Fitting a helical minibinder to RuvC

A glycine lies exposed on a helix of the crossover junction endodeoxyribonuclease RuvC from candidate-phyla bacteria, its lack of a side chain leaving room among the neighboring methionines, valine and leucine. This patch is the site for a 68-residue minibinder. All structures and binding effects described here come from computed models, not measurements.

Target sequence: MSFLRVLGVDPGYGRTGLGVVDVTGGDATWVWHSVIDTSPESAFVERLAAVRNDVREAIRRFSPTVACVESLFFQTNAKTAMKVGMARGVIMLALADAGLPIVEVTPNQVKQGIAGWGNADKKQVQAMVTRLLKLANPPKPDDAADALALAIVGGLVHRQSRSIG

Starting binder: ESIIERLERIVRRRGDERDRIDFEFLRELRAAFRNFREEAGDDLSDEDREIIRAVRWFDGELIDELLN

Folding the sequences together gives this model.
């Protein structure tokens, strides 16, 4: 009857998704979700610090024992890639400073874990998150739904790595 | 100690080749800093200057290499 509480973090430049779920066997239970919005009018260093601080607050408030972050893929826009990369870096540091194991998953692992196949589209993944967590409405905004998906898959992946042996 | 140095130490402590993804992230992040600087050139916007300030906060060694 033990559960694993997982914090999922979906790093973003202007918006970072946060999701907390409890994973037990094959079931997942919603605990909380939110987003970190940073103003483009704020200095970028201040926005990074706000992301770090809000992650620390989520950890303090919900006491997760595992964190999950999406693997970063740098594409073509160097400015955007750097902004998201730095946001991911401060998130990872906040998680590590809190002593949390960090599970990294790819977008395909999320799709496979939530929808059952790696080429599911985003709406299909979000619909499955809503169903798996037994929510009355899809989580909004989309970044929060993505963070909840990360938390679910992170819990599944973490349990699998502990059972390998 | 810079943010990137702390992250590198965390990656090393977590293991060997299985932490390859964390090492790839740090390598790609450093490459993104270099690509950004090359694309921005000498005519820096206000946004570019704020990003560079964050790089100094994040990884002072990398920015010194790229600017000097």
């Amino acid at each position: 009857m033990s559960f694993l509480r997982v914090l999922g973090v979906d790093p973003g430049y202007g918006r970072t998704g946060l999701g907390v779920v409890d994973v037990t066997g094959g079931d997942a239970t919603w605990v909380w979700h939110s987003v970190i919005d940073t103003s483009p009018e704020s200095a970028f260093v201040e926005r990074l610090a706000a992301v770090r601080n809000d992650v620390r607050e989520a950890i303090r408030r919900f006491s997760p024992t595992v964190a999950c972050v999406e693997s970063l893929f740098f594409q073509t826009n160097a400015k955007t890639a750097m902004k998201v990369g730095m946001a991911r870096g401060v998130i990872m540091l906040a998680l590590a400073d809190a002593g949390l194991p960090i599970v990294e998953v790819t977008p395909n692992q999320v799709k496979q874990g939530i929808a059952g196949w790696g080429n599911a589209d985003k709406k299909q993944v979000q619909a499955m998150v809503t169903r798996l967590l037994k929510l009355a409405n899809p989580p909004k905004p989309d970044d929060a739904a993505d963070a909840l998906a990360l938390a679910i898959v992170g819990g599944l992946v973490h349990r699998q790595s502990r059972s390998i042996g | 100690e810079s943010i990137i140095e702390r992250l590198e130490r965390i990656v090393r402590r977590r293991g060997d080749e299985r932490d390859r993804i964390d090492f790839e992230f740090l390598r790609e992040l450093r490459a993104a800093f270099r690509n950004f600087r090359e694309e921005a050139g000498d005519d820096l916007s206000d946004e570019d200057r704020e990003i560079i300030r964050a790089v100094r906060w994040f990884d002072g060694e990398l920015i010194d290499e790229l600017l000097n």

The glycine is target G89, and binder L7, F25 and F58 converge on it, one from each helix. Each variant is compared with the reference, the best design so far, which is initially the starting binder.

Introduced into the reference, E39→M/F58→M produces a predicted loss in binding. Binder E39 only grazes target A78, whereas F58 rests on M86, G89 and V90. The variant cannot be placed reliably, and the effects of its substitutions cannot be separated.

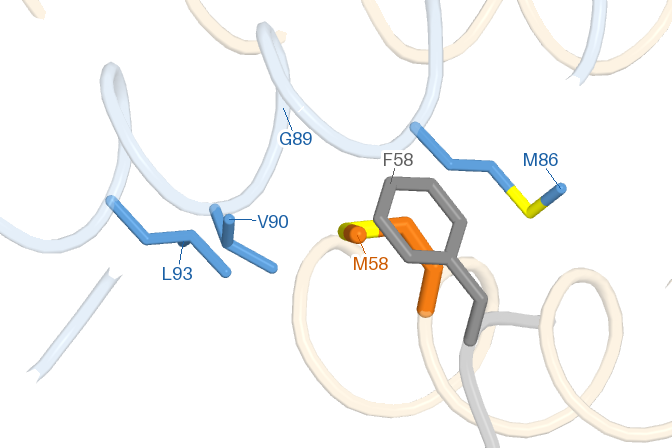
Binder F58→M, with the old side chain gray, the new one orange, and target M86, G89, V90 and L93 blue. The close-ups each come from a single predicted structure, whose polar contacts are dashed; some don't hold up in repeat predictions, and the text doesn't count them.

With F58→V alone, affinity is expected to decrease. Valine keeps this helix 3 position hydrophobic but has less reach toward target G89 than the ring. Without a dependable model of the complex, the cause stays open.

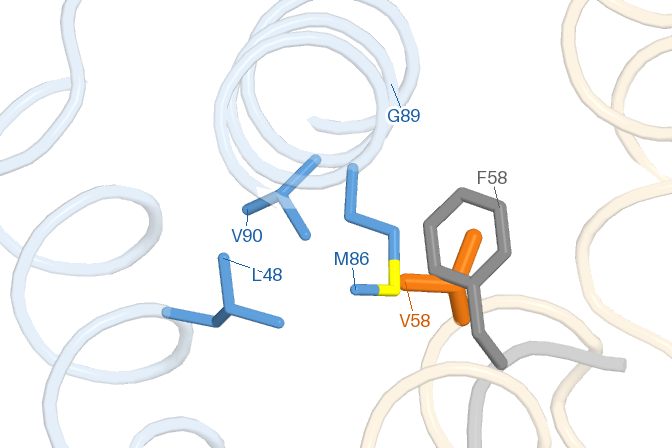
Binder F58→V beside target L48, M86, G89 and V90.

The expected effect of F25→L/A54→I is to weaken binding. Binder F25 spans target G85, R88, G89 and M92, while A54 fits against F44 and M86. Leucine may cover less or isoleucine may crowd its neighbors, but the variant's placement is uncertain.

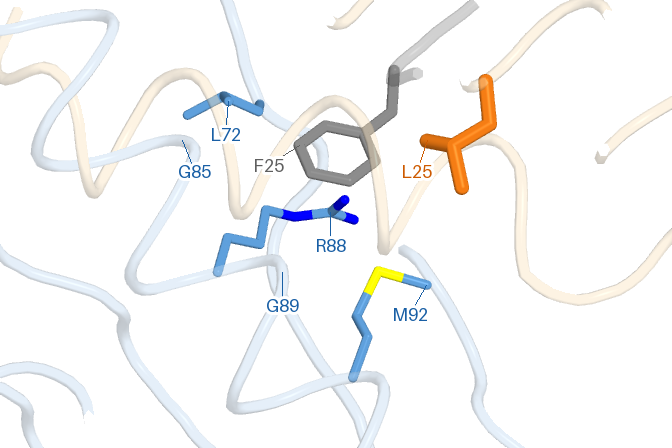
Binder F25→L, overlaid on the reference pose, near target G85, R88, G89 and M92.

After L29→H/F36→L, the binder is predicted to bind more loosely. On helix 2, L29 lies over target G85 and F36 meets K79 and M82. No clear binding arrangement emerges; burying a polar histidine or losing the phenyl ring could each be costly.

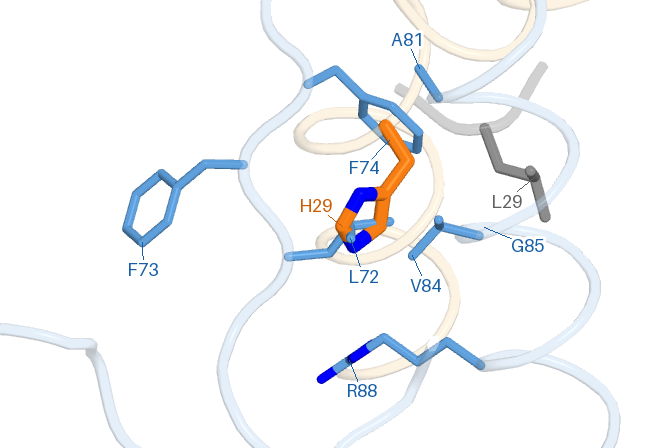
Binder L29→H, overlaid on the reference pose, near target F74, A81, V84 and G85.

Made in the reference, F58→G produces no net change in predicted binding and is not kept. Glycine makes no lasting target contact. Binder L29 gains target M82, while binder F33 loses M86 and W57 loses V45 and L48. Since removing the side chain fares better than shortening it to valine, size alone cannot explain this position.

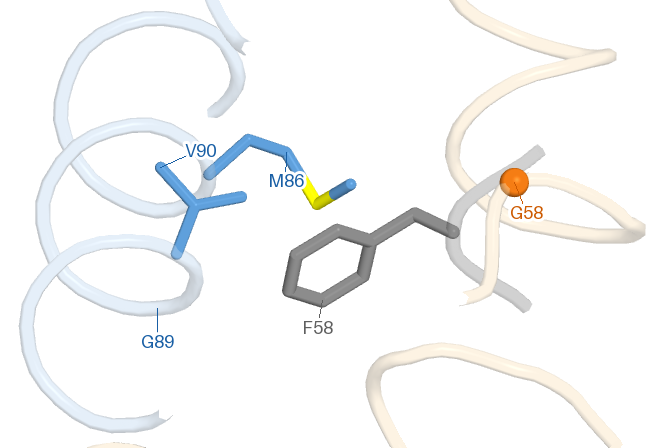
Binder F58→G opposite target M86, G89 and V90.

With A32→W/D48→Q, affinity is expected to fall. Binder A32 just reaches target A78 and M82, and D48 forms a salt bridge with K79. Glutamine gives up that charge pairing and tryptophan may be too bulky, though no trustworthy pose supports either explanation.

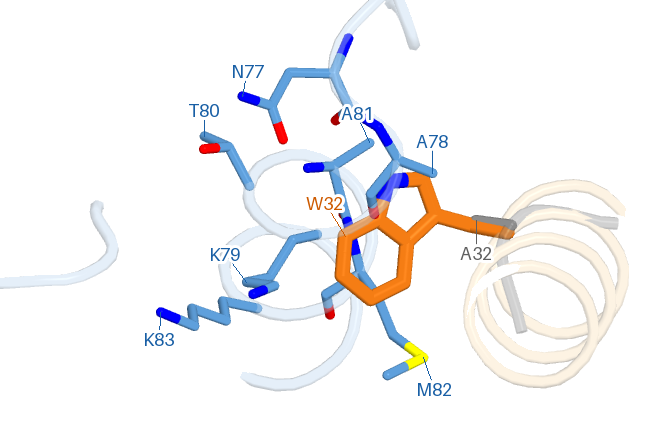
Binder A32→W, overlaid on the reference pose, along target N77 through K83.

What F25→V/F58→V does to modelled binding is weaken it. Both binder rings around target G89 become short, branched side chains, and the binder finds no well-defined position. Reduced coverage of the target helix is one possible cause.

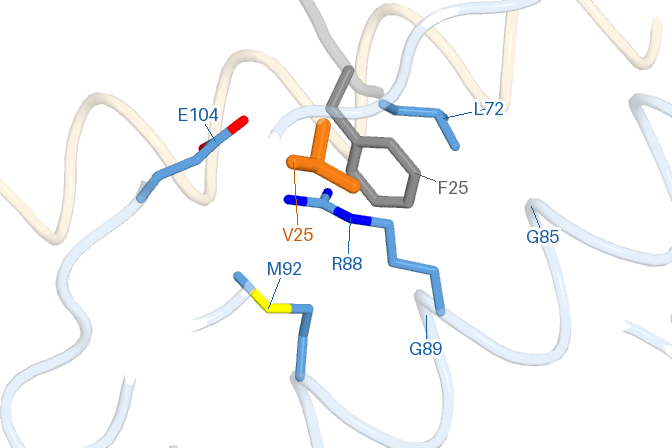
Binder F25→V near target G85, R88, G89 and M92.

After F25→D, the binder is predicted to hold less tightly. Its position is again unresolved, but a carboxylate replacing the ring against target G85, G89 and M92 would plausibly pay a price for shedding water.

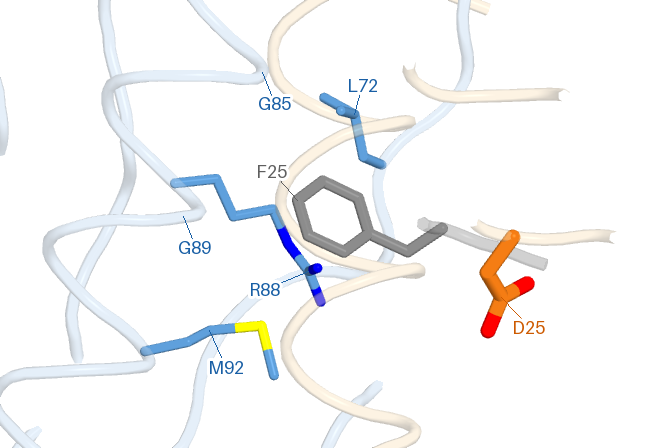
Binder F25→D, overlaid on the reference pose, beside target G85, R88, G89 and M92.

Introducing E50→L produces a computed loss in binding. Binder E50 only skims target S42, A43 and F44, and the leucine variant has no reliable placement. Such light contacts do not explain the loss.

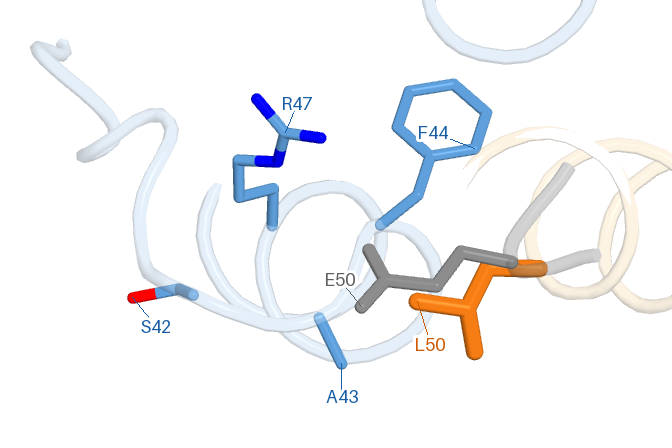
Binder E50→L, overlaid on the reference pose, near target S42, A43, F44 and R47.

With A32→L/E65→F, affinity is expected to increase greatly, and this variant becomes the reference. Binder L32 packs against target A81, where alanine only brushed nearby residues. On helix 3, E65 had no stable partner, but F65 lies across target L93, A96 and D97.

The binder also shifts: its I21 reaches target L93 and its L29 adds M82 and M86, while its L7, F33 and I51 lose L93, M86 and M82, respectively. New nonpolar contacts toward both ends of the target helix may anchor it better, although neither substitution can be credited alone.

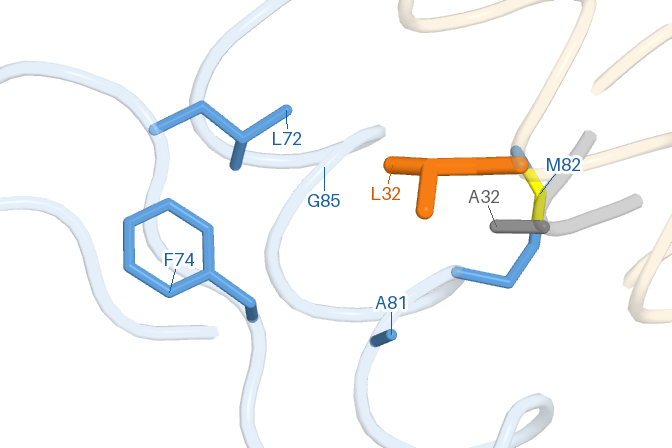
Binder A32→L among target F74, A81, M82 and G85.

The predicted effect of L29→G/F65→L is to weaken binding sharply. Glycine removes the binder side chain covering target M82, G85 and M86 and may destabilize helix 2. Leucine offers less surface than F65 to target L93, A96 and D97. Either could matter, and the variant yields no convincing pose.

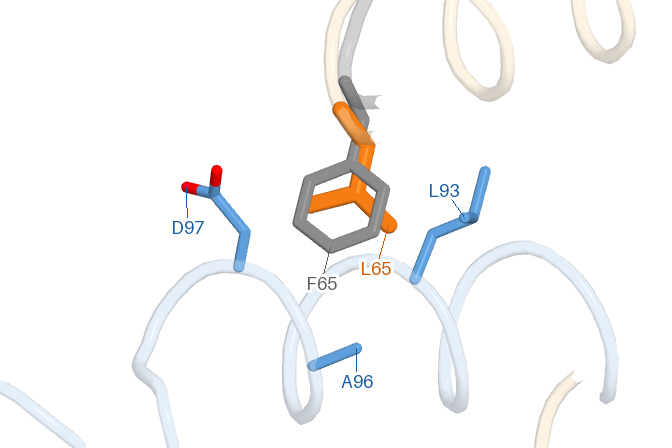
Binder F65→L beside target L93, A96 and D97.

After E28→H/R53→M, the binder is predicted to bind as before, so the reference stands. Binder E28 and R53 only graze target L72 and V45, respectively, and neither replacement holds a contact. Binder I51 regains target M82 without evident benefit.

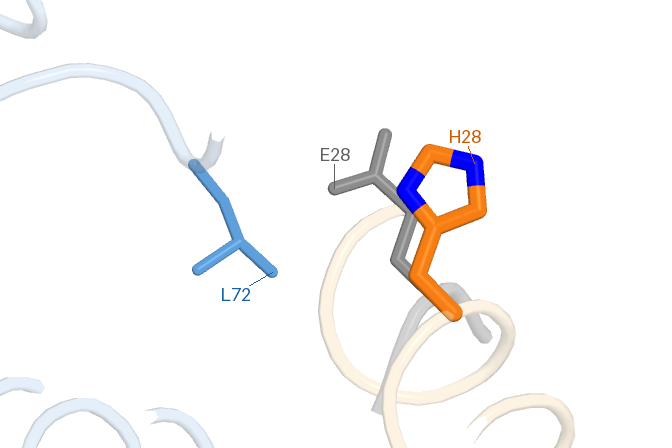
Binder E28→H near target L72.

Introduced into the reference, D22→I produces a predicted gain in binding and is carried forward. Binder D22 sat near target E104, another negative charge, whereas I22 rests on M92 and A96. The gain plausibly combines relief of repulsion with new hydrophobic packing. Nearby, binder R18 meets target G99 and hydrogen-bonds to its backbone, binder I21 moves from L93 to I102, and binder F25 loses R88 and M92.

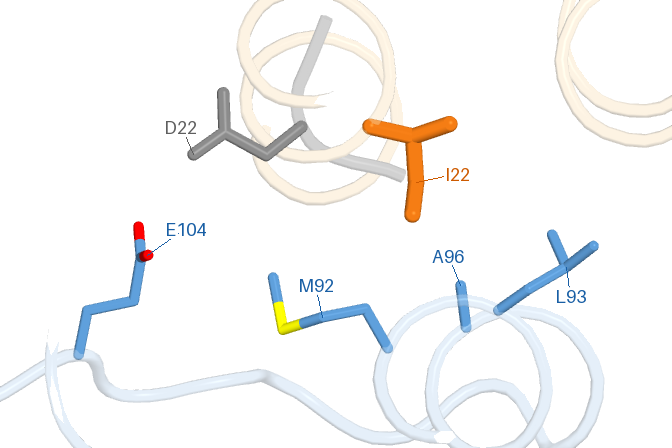
Binder D22→I among target M92, L93, A96 and E104.

With F25→T/F58→V, affinity is expected to rise, and both substitutions enter the reference. Binder F25 had retained only target G89; T25 contacts M92 instead. Binder V58 keeps target M86, G89 and V90 but not L93, which binder I22 picks up. Binder E47 and A54 gain target F44 and M86, respectively, while the R18 hydrogen bond disappears, as does packing of binder E47 on K79 and E50 on A43.

F58→V alone was unfavorable in the starting binder, so context matters. Perhaps smaller central side chains settle well once I22, L32 and F65 support the interface, but threonine's share is not isolated.

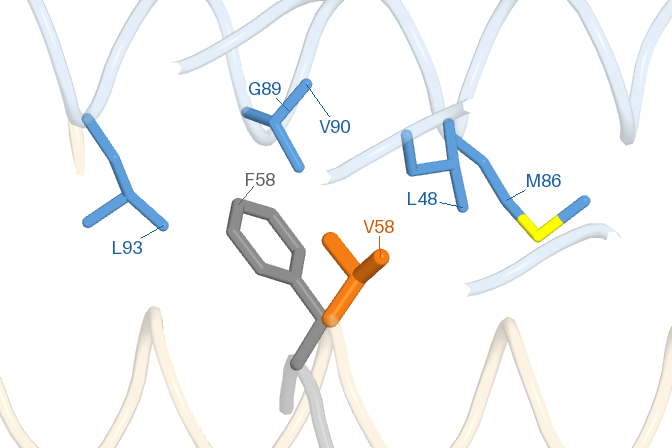
Binder F58→V beside target M86, G89, V90 and L93.

What E50→S does to predicted binding is leave it as is. Binder E50 now leans on target F44 and serine does the same, suggesting that this contact needs no charge. The reference keeps glutamate.

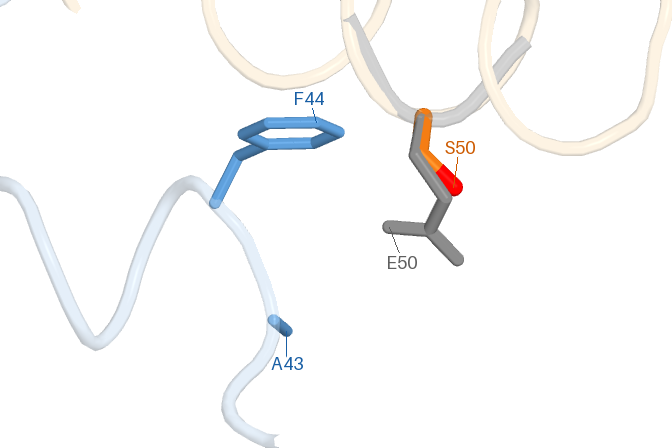
Binder E50→S near target A43 and F44.

After R18→K/E50→H, modelled binding is about the same, and neither is retained. Binder K18 adds target A96 to arginine's G99 contact, H50 stays on target F44, and binder A54 loses F44. These small exchanges may offset one another.

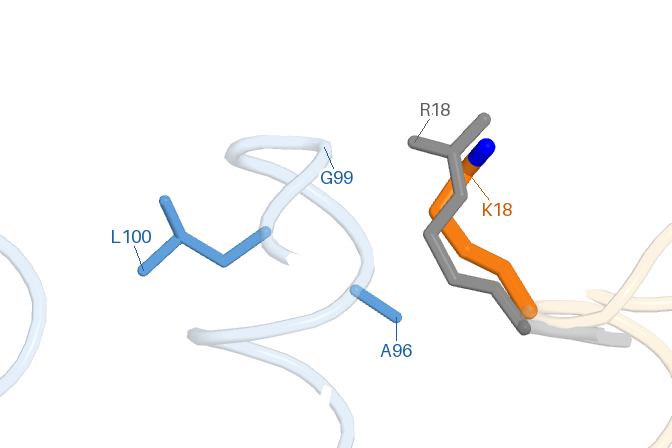
Binder R18→K beside target A96, G99 and L100.

Introducing R18→S/T25→V produces no net change in computed binding, leaving the reference in place. Binder S18 gives up target G99 and merely brushes A96 and L100, while binder V58 loses G89. Binder V25 meets target M92 as the similarly shaped threonine does, suggesting that the hydroxyl is dispensable.

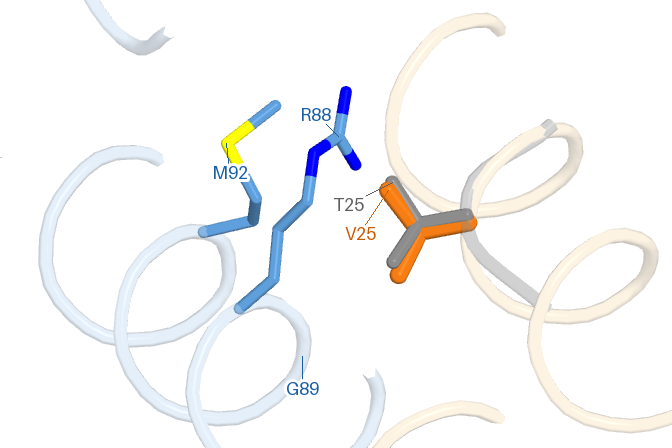
Binder T25→V near target R88, G89 and M92.

The best design overall carries D22→I/F25→T/A32→L/F58→V/E65→F. It is predicted to bind far better than the start, with a confidently modelled interface.

Final binder: ESIIERLERIVRRRGDERDRIIFETLRELRALFRNFREEAGDDLSDEDREIIRAVRWVDGELIDFLLN

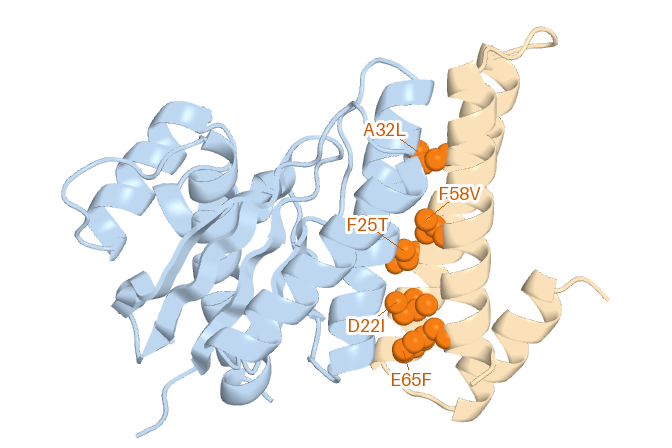
The final complex, with the target pale blue, the binder pale orange and side chains that differ from the start as orange spheres.

The predictions favor hydrophobic coverage along the target helix from A78 to D97. At one end, binder L29, L32, F33 and F36 surround target M82. At the other, aliphatic I21 and I22 and aromatic F65 together cover target M92, L93, A96 and I102. With that support, modest side chains suffice in the middle: threonine or valine at binder position 25 and valine at 58, beside W57 on target V45, A49 and V90.

Acidic binder residues border this surface, pairing E47 with target K79 and K83, D48 with K79, E28 with R88 and E61 with R52, though none of these bridges is tested alone. Binder positions 18 and 50 tolerate other polar residues. The predictions argue against aspartate at binder position 22, near target E104, and against shrinking L29 and F65 together. In the starting context, they also disfavor aspartate at 25 and leucine at 50.